Side-chain preferences of a minibinder modelled against a bacterial cupin

A tryptophan on a strand near the C-terminus was the most distinctive residue of the site, which also included loop phenylalanines and a run of small and polar residues just ahead of it. The target was a bacterial cupin, and the binder a helical minibinder of 65 residues. All structures were generated by a model, and all effects on binding were predicted from them rather than measured.

Target sequence: MKKLTILTTILTFFATAAYAGSSKATQEIFQAGTQKSFKGPDNLFTGDVQVDMVFPSNETAHYSGAYVTFQPGARTAWHLHPAGQHMVVTAGVGLTGTRDGKIVTIKTGDAVWCPPDIDHWHGATPDSPMTHLVLTGVLDGQNVIWKEKVTDEQYLGK

Starting binder sequence: DVNIKKMSDEEFAKYMRETMRAAKAGKKPKGKIAEQISAYDEDDFMEALDMGMTPHEYLEMFSTI

Folding the sequences together gives this model.
């Protein structure tokens, strides 16, 4: 196992070293399972939420990527993204809501674009977990403006 | 607004804690970064740092959701 890993590392290392002194960059690989993971904090989420980072923003790609997994009944607080956010449901069935009281069911494979000025929330259904990939824009170092928690009444559409 | 890119991890952690404490004391945040930081909980932040997260990573992660 370690010997095979060493061989792979040597090949990657030589490719990286080969571009030294050039203005050209090489690909950067963010391998699954190697990035930071943490629980969503209770003041910004209701229920159990797991965040798995995929990649950070950089100087030319002004957005970050993460998988966020919501257990049944779990959801974000109200929030907006100053540079918008794309979300793609990768597993399960989710919900997203806006201040007008509209709630939309989003299923695996669905994508959502949240434009900058829209307060919204997203989460799992009461009965099913949900995972989505989020690509969150960065504007002047600001990604999100968190608001109050989504109440059970708001979440259930009552 | 402050230039968080030029702060060391120690400087930025101090700035984040001071900002969260000021917000809890009822002071208005001074700028866009301070407004974002004001929504976070100091105990959660300190726990994340204890687990090896940098303050820059913390800000980006909880902004990614």
């Amino acid at each position: 196992m370690k010997k095979l890993t060493i061989l792979t590392t040597i090949l990657t290392f030589f490719a990286t070293a080969a571009y030294a002194g050039s203005s050209k960059a090489t690909q950067e690989i963010f391998q699954a399972g190697t990035q930071k993971s943490f629980k969503g904090p209770d003041n910004l989420f209701t229920g159990d939420v797991q965040v798995d980072m995929v990649f950070p923003s950089n100087e030319t790609a002004h957005y970050s990527g993460a998988y966020v997994t919501f257990q049944p009944g779990a959801r974000t607080a109200w929030h907006l993204h100053p540079a918008g956010q794309h979300m793609v449901v990768t597993a399960g069935v989710g919900l997203t809501g806006t201040r007008d009281g509209k709630i939309v069911t989003i299923k695996t494979g669905d994508a959502v674009w949240c434009p900058p000025d829209i307060d919204h929330w997203h989460g799992a259904t009461p009965d099913s977990p949900m995972t989505h990939l989020v690509l969150t824009g960065v504007l002047d170092g600001q990604n999100v403006i968190w608001k109050e928690k989504v109440t059970d009444e708001q979440y259930l559409g009552k | 607004d402050v230039n968080i890119k030029k702060m060391s991890d120690e400087e930025f952690a101090k700035y984040m804690r001071e900002t969260m404490r000021a917000a809890k004391a009822g002071k208005k945040p001074k700028g866009k970064i301070a407004e974002q930081i004001s929504a976070y909980d100091e105990d959660d932040f300190m726990e994340a740092l204890d687990m090896g997260m940098t303050p820059h990573e913390y800000l980006e992660m909880f902004s990614t959701i």

Each design was made from the running best and compared with it, beginning with the starting binder, which the model could not place reliably on the target.

Design 1 changed S to T at position 63, in the binder's fourth helix, where no contacts could be assigned to the serine. It was inferior by the score. Its placement was also uncertain, leaving no structural explanation.

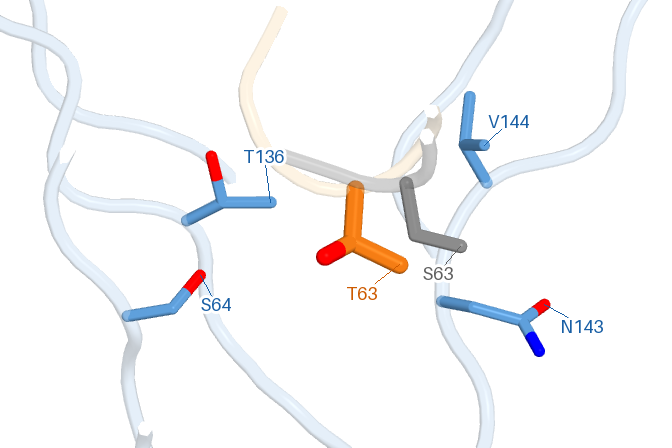
S to T at position 63, with the old side chain in gray, the new one in orange and target S64, T136, N143 and V144 in blue. In every panel, a dashed line is a polar contact in that particular model; only those that persist from model to model count as bonds in the text.

Design 2 changed I to H at position 65, the binder's last residue, whose contacts were likewise undefined. The mutation was predicted to weaken binding. Losing a hydrophobic side chain may have mattered, but there was no dependable complex to confirm this.

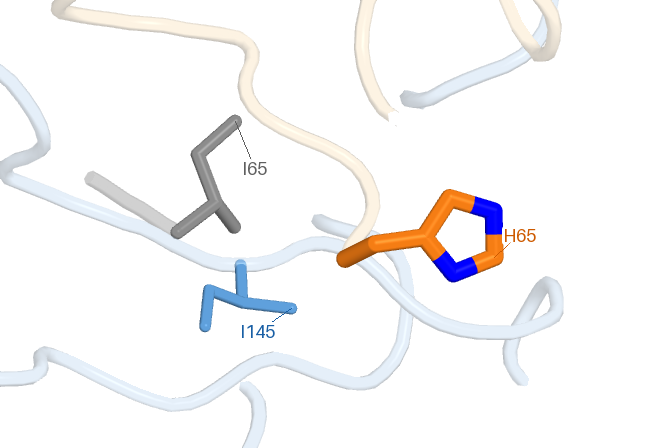
I to H at position 65 beside target I145, with the old binder laid onto the new pose.

Design 3 changed S to G at position 63, again removing the serine with no assignable partners. It was more likely to bind, by the model, and became the running best. The binder now had a defined position, with G63 just grazing target H81, T136, N143 and V144. Having no side chain probably let the helix end settle close to this surface.

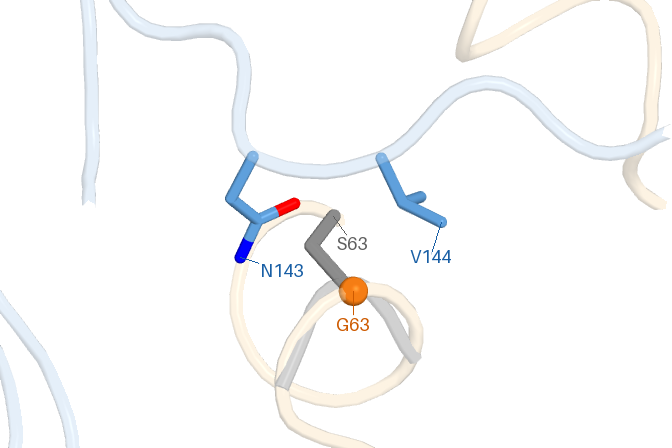
S to G at position 63 near target N143 and V144.

Design 4 changed F to L at position 62, in the fourth helix, where the ring rested on target F38 and P41 and the backbone hydrogen-bonded to target W146. The mutation was expected to reduce affinity greatly. No reliable complex emerged, suggesting that leucine could not replace the ring in this particular sequence.

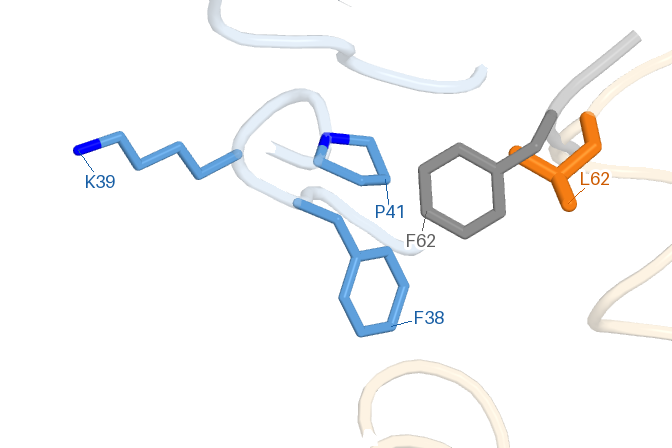
F to L at position 62, overlaid on the earlier pose with target F38, K39 and P41.

Design 5 changed L to F at position 59, a fourth-helix residue that only brushed target G141 and N143. It was far inferior by the score. The model no longer settled on a placement, a loss that such light contacts did not explain.

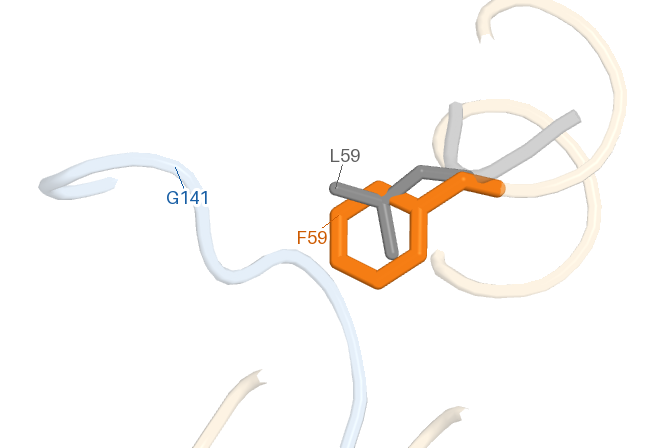
L to F at position 59 beside target G141.

Design 6 combined A to F at position 39 with L to N at position 59. In the second helix, A39 lay against target W146 and made a backbone hydrogen bond to target N43, while L59 skimmed target G141 and N143. The pair was predicted to weaken binding sharply, and the pose became uncertain. Phenylalanine may have crowded the tryptophan, although neither mutation was tested alone.

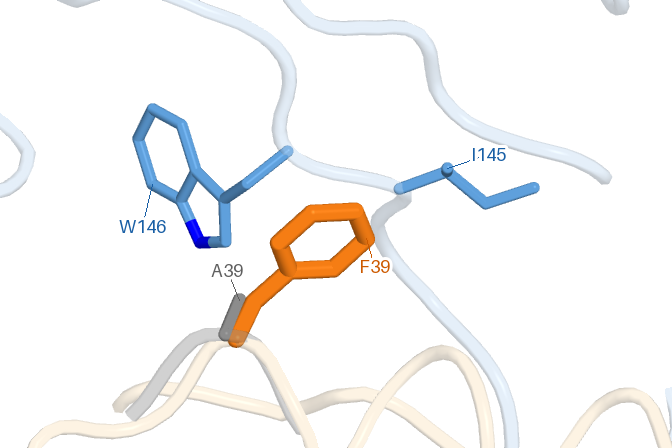
A to F at position 39, overlaid on the earlier pose with target I145 and W146.

Design 7 changed Y to M at position 40, a loop residue that leaned on target L44 and W146 and hydrogen-bonded to the latter. By the model, it was much less likely to bind. No new contacts could be trusted, but a flexible methionine plausibly replaced neither the flat ring nor its hydrogen bond.

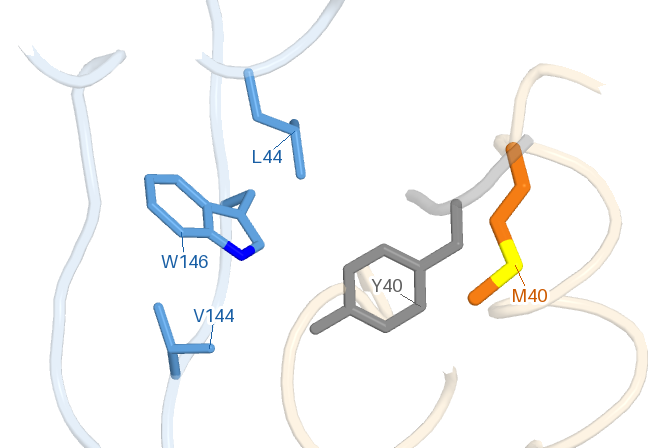
Y to M at position 40 among target L44, V144 and W146.

Design 8 changed G to L at position 63, where glycine lay just within reach of target H81, T136, N143 and V144. A large reduction in affinity was expected. The binder lost its defined placement, probably because there was too little room for leucine.

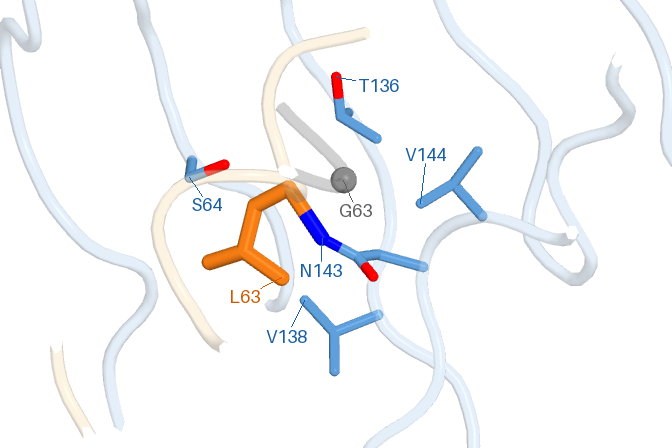
G to L at position 63 with target S64, T136, V138, N143 and V144.

Design 9 paired E to L at position 35, a second-helix residue resting on target I145, with G to S at position 63, the glycine near target N143 and V144. It was inferior by the score. L35 still met target I145, and S63 hydrogen-bonded to target N143 and, through its backbone, to T136. However, binder E60 lost its backbone bond to target N143, and binder Q36 and I65 left target Q142 and H79, respectively. Serine may have displaced its neighbours, though the two mutations' effects could not be separated.

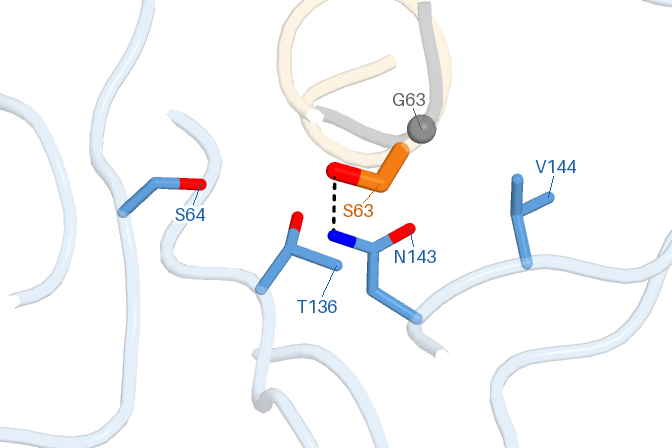
G to S at position 63 with target S64, T136, N143 and V144.

Design 10 changed L to R at position 59, at the fringe of target G141 and N143. It was predicted to weaken binding substantially. The complex was too uncertain to show why, or whether arginine could reach the nearby target D140.

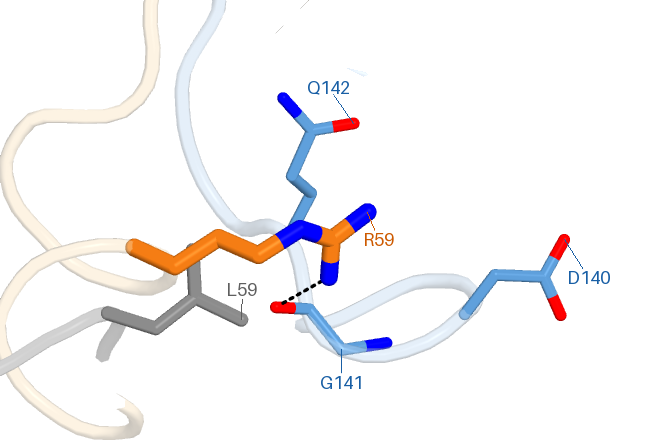
L to R at position 59 near target D140, G141 and Q142.

Design 11 changed K to F at position 32, in the second helix, where lysine lay along target Q142 and made a backbone hydrogen bond to it. Expected affinity was essentially unchanged, and the mutation was not kept. F32 contacted target Q142 and I145, but the backbone bond disappeared, as did the packing of binder Q36 on target Q142 and the bond from binder F62 to target W146. Gains and losses perhaps cancelled.

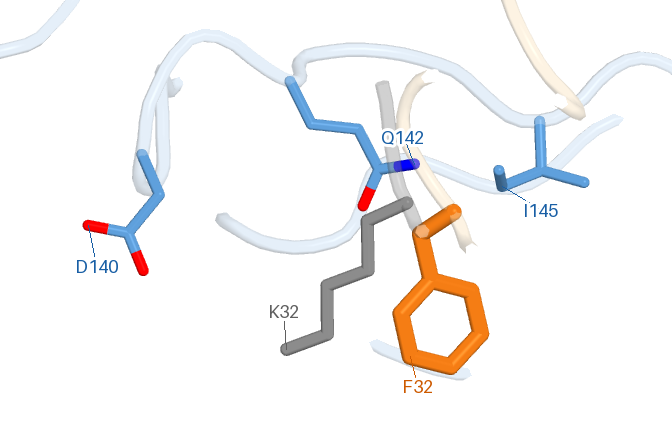
K to F at position 32 with target D140, Q142 and I145.

Design 12 combined Q to D at position 36 with Y to M at position 40. Q36, in the second helix, touched target Q142 and V144 and hydrogen-bonded to both backbone and side chain of target N143; Y40 engaged target L44 and W146. The design was far inferior by the score and could not be placed with confidence. Aspartate is shorter than glutamine and lacks its hydrogen-bond donor, but design 7 suggested that the methionine alone could account for the result.

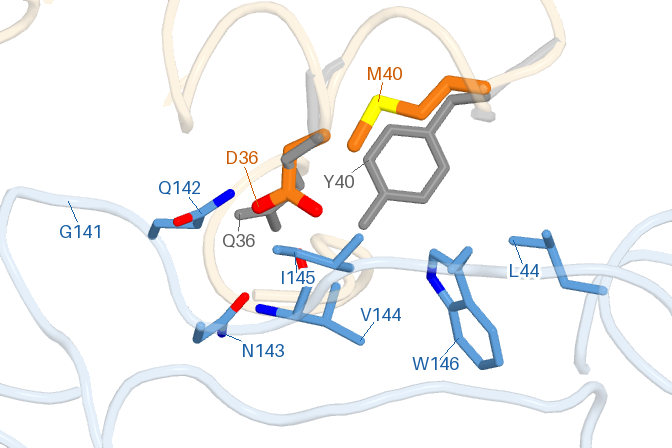
Q to D at position 36 and Y to M at position 40, overlaid on the earlier pose with target L44 and G141 through W146.

Design 13 combined M to N at position 51 with F to L at position 62. M51, in the third helix, had no consistent target partner, whereas F62 engaged target F38, P41 and W146. The pair was predicted to strengthen binding greatly, and both mutations entered the running best. L62 kept the contacts of phenylalanine and N51 made no steady ones, while binder E57 lost its salt bridge to target K36 and binder I65 left target H79. Only N51 distinguished this design from design 4, so it was decisive when L62 was present. The contacts did not explain this; an effect on the binder's own conformation was one possibility.

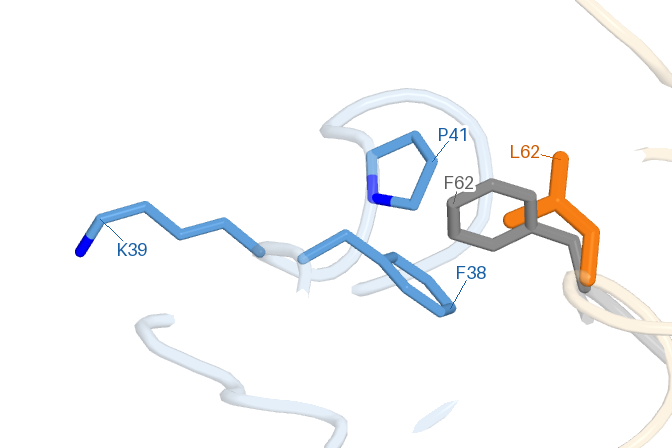
F to L at position 62 with target F38, K39 and P41.

Design 14 changed T to Y at position 64, at the end of the fourth helix. Threonine sat against target strand residues M53, S64, G65 and A66 and hydrogen-bonded to that serine. The design was much less likely to bind, by the model. Tyrosine kept most of the packing but lost the hydrogen bond. Although binder E57 regained its salt bridge and G63 bonded to target T136, binder E60 lost contacts with target S57 and S64, and binder M61 with target M53. The large ring probably shifted the helix on the strands.

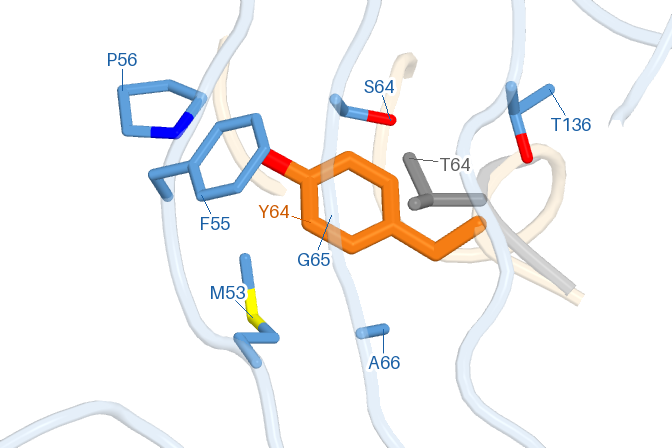
T to Y at position 64 with target M53, F55, P56, S64, G65, A66 and T136.

Design 15 changed L to F at position 59, where leucine still made only glancing contact with target G141 and N143. It was expected to enhance affinity markedly and became the running best. F59 touched the same residues just as lightly. Elsewhere, binder K32 gained a salt bridge to target D140, binder E35 a hydrogen bond to target Q142, and binder M53 a contact with target F38, while binder I33 and I65 left target Q142 and W146, respectively. The ring may have adjusted the packing of the binder's helices. Given design 5, its benefit apparently required N51, L62 or both, perhaps because the smaller residue at position 62 made room.

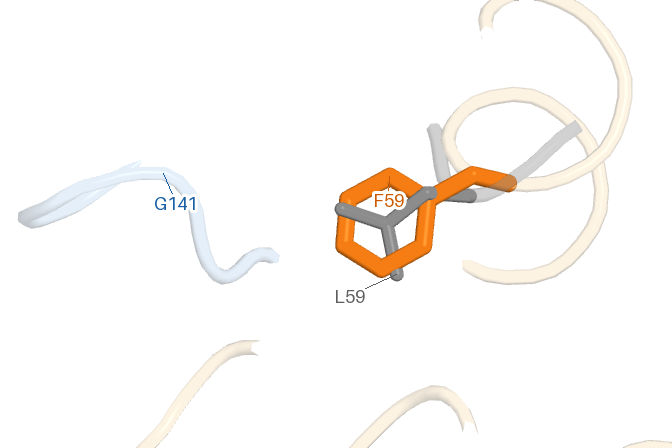
L to F at position 59 next to target G141.

Design 16 combined K to Y at position 32 with M to L at position 53. K32 paired with target D140 and contacted target Q142, and the binder's loop residue M53 rested on target F38. The design was inferior by the score. Y32 held target Q142 but could not form the salt bridge, and L53 moved to target K36. Some new packing appeared elsewhere, while binder E35 and T64 lost hydrogen bonds. The lost polar contacts may have outweighed that packing, but neither mutation could be blamed alone.

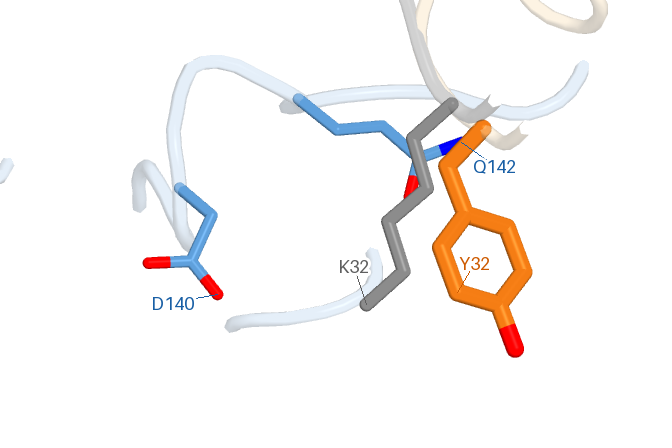
K to Y at position 32 with target D140 and Q142.

Design 17 changed T to S at position 64. Threonine lay against target S64 and G65, hydrogen-bonded to the former, and made backbone bonds to target Q85 and T136. The design was about as likely to bind, by the model, and was not carried forward. The new serine touched target M53 and kept the bond to target S64, although backbone bonds at binder positions 52, 64 and 65 were lost. A small hydroxyl side chain seemed sufficient here.

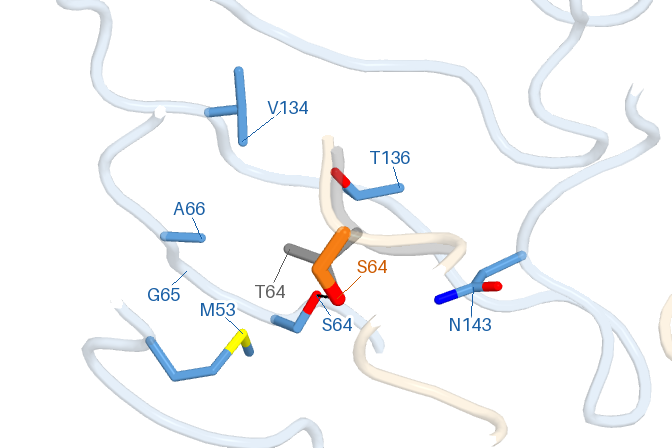
T to S at position 64 with target M53, S64, G65, A66, V134, T136 and N143.

Design 18 changed G to S at position 63, where glycine still skirted target H81, T136, N143 and V144. The mutation was predicted to weaken binding severely. Serine pressed against target N143 and hydrogen-bonded to it, and some packing was gained elsewhere, but binder E60 lost its bonds to target S57 and binder G52 its bond to target K36. Even a small side chain appeared to disturb the seating of the helix.

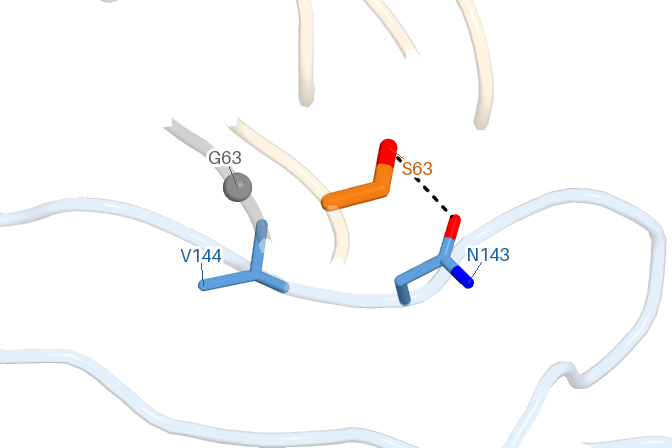
G to S at position 63 near target N143 and V144.

The best overall was design 15, which carried M to N at position 51, L to F at position 59, F to L at position 62 and S to G at position 63. It was far superior to the starting binder by the score, and its interface was modelled with confidence.

Final binder sequence: DVNIKKMSDEEFAKYMRETMRAAKAGKKPKGKIAEQISAYDEDDFMEALDNGMTPHEYFEMLGTI

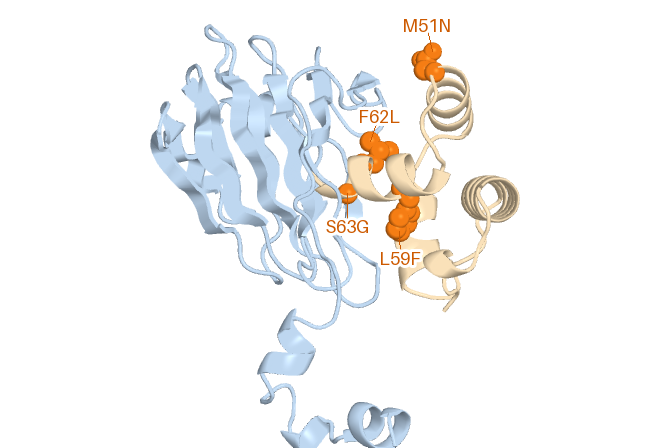
The whole final complex, with the target in pale blue, the binder in pale orange and the side chains that differ from the start as orange spheres.

The predictions favored an interface carried mainly by the second and fourth helices. On the second, a positive K32 paired with target D140, polar E35 and Q36 hydrogen-bonded along target Q142 to V144, and a small A39 lay against target W146, although phenylalanine was tolerated at position 32 before that salt bridge had formed. On the fourth, acidic E57 and E60 met target K36 and S57. Hydrophobic binder residues M53, M61, L62 and I65 gathered around target F38, with I65 also reaching target F45, V51 and V68.

The clearest predicted preferences were for glycine at position 63, threonine or serine at position 64, and tyrosine over methionine at position 40. N51, F59 and L62 were favored as a set, even though the first two had little direct contact with the target. The model argued against adding a side chain at position 63, even one that gained a hydrogen bond, and against a large ring at position 64, arginine at position 59 in the sequence tested, and either F59 or L62 introduced on its own.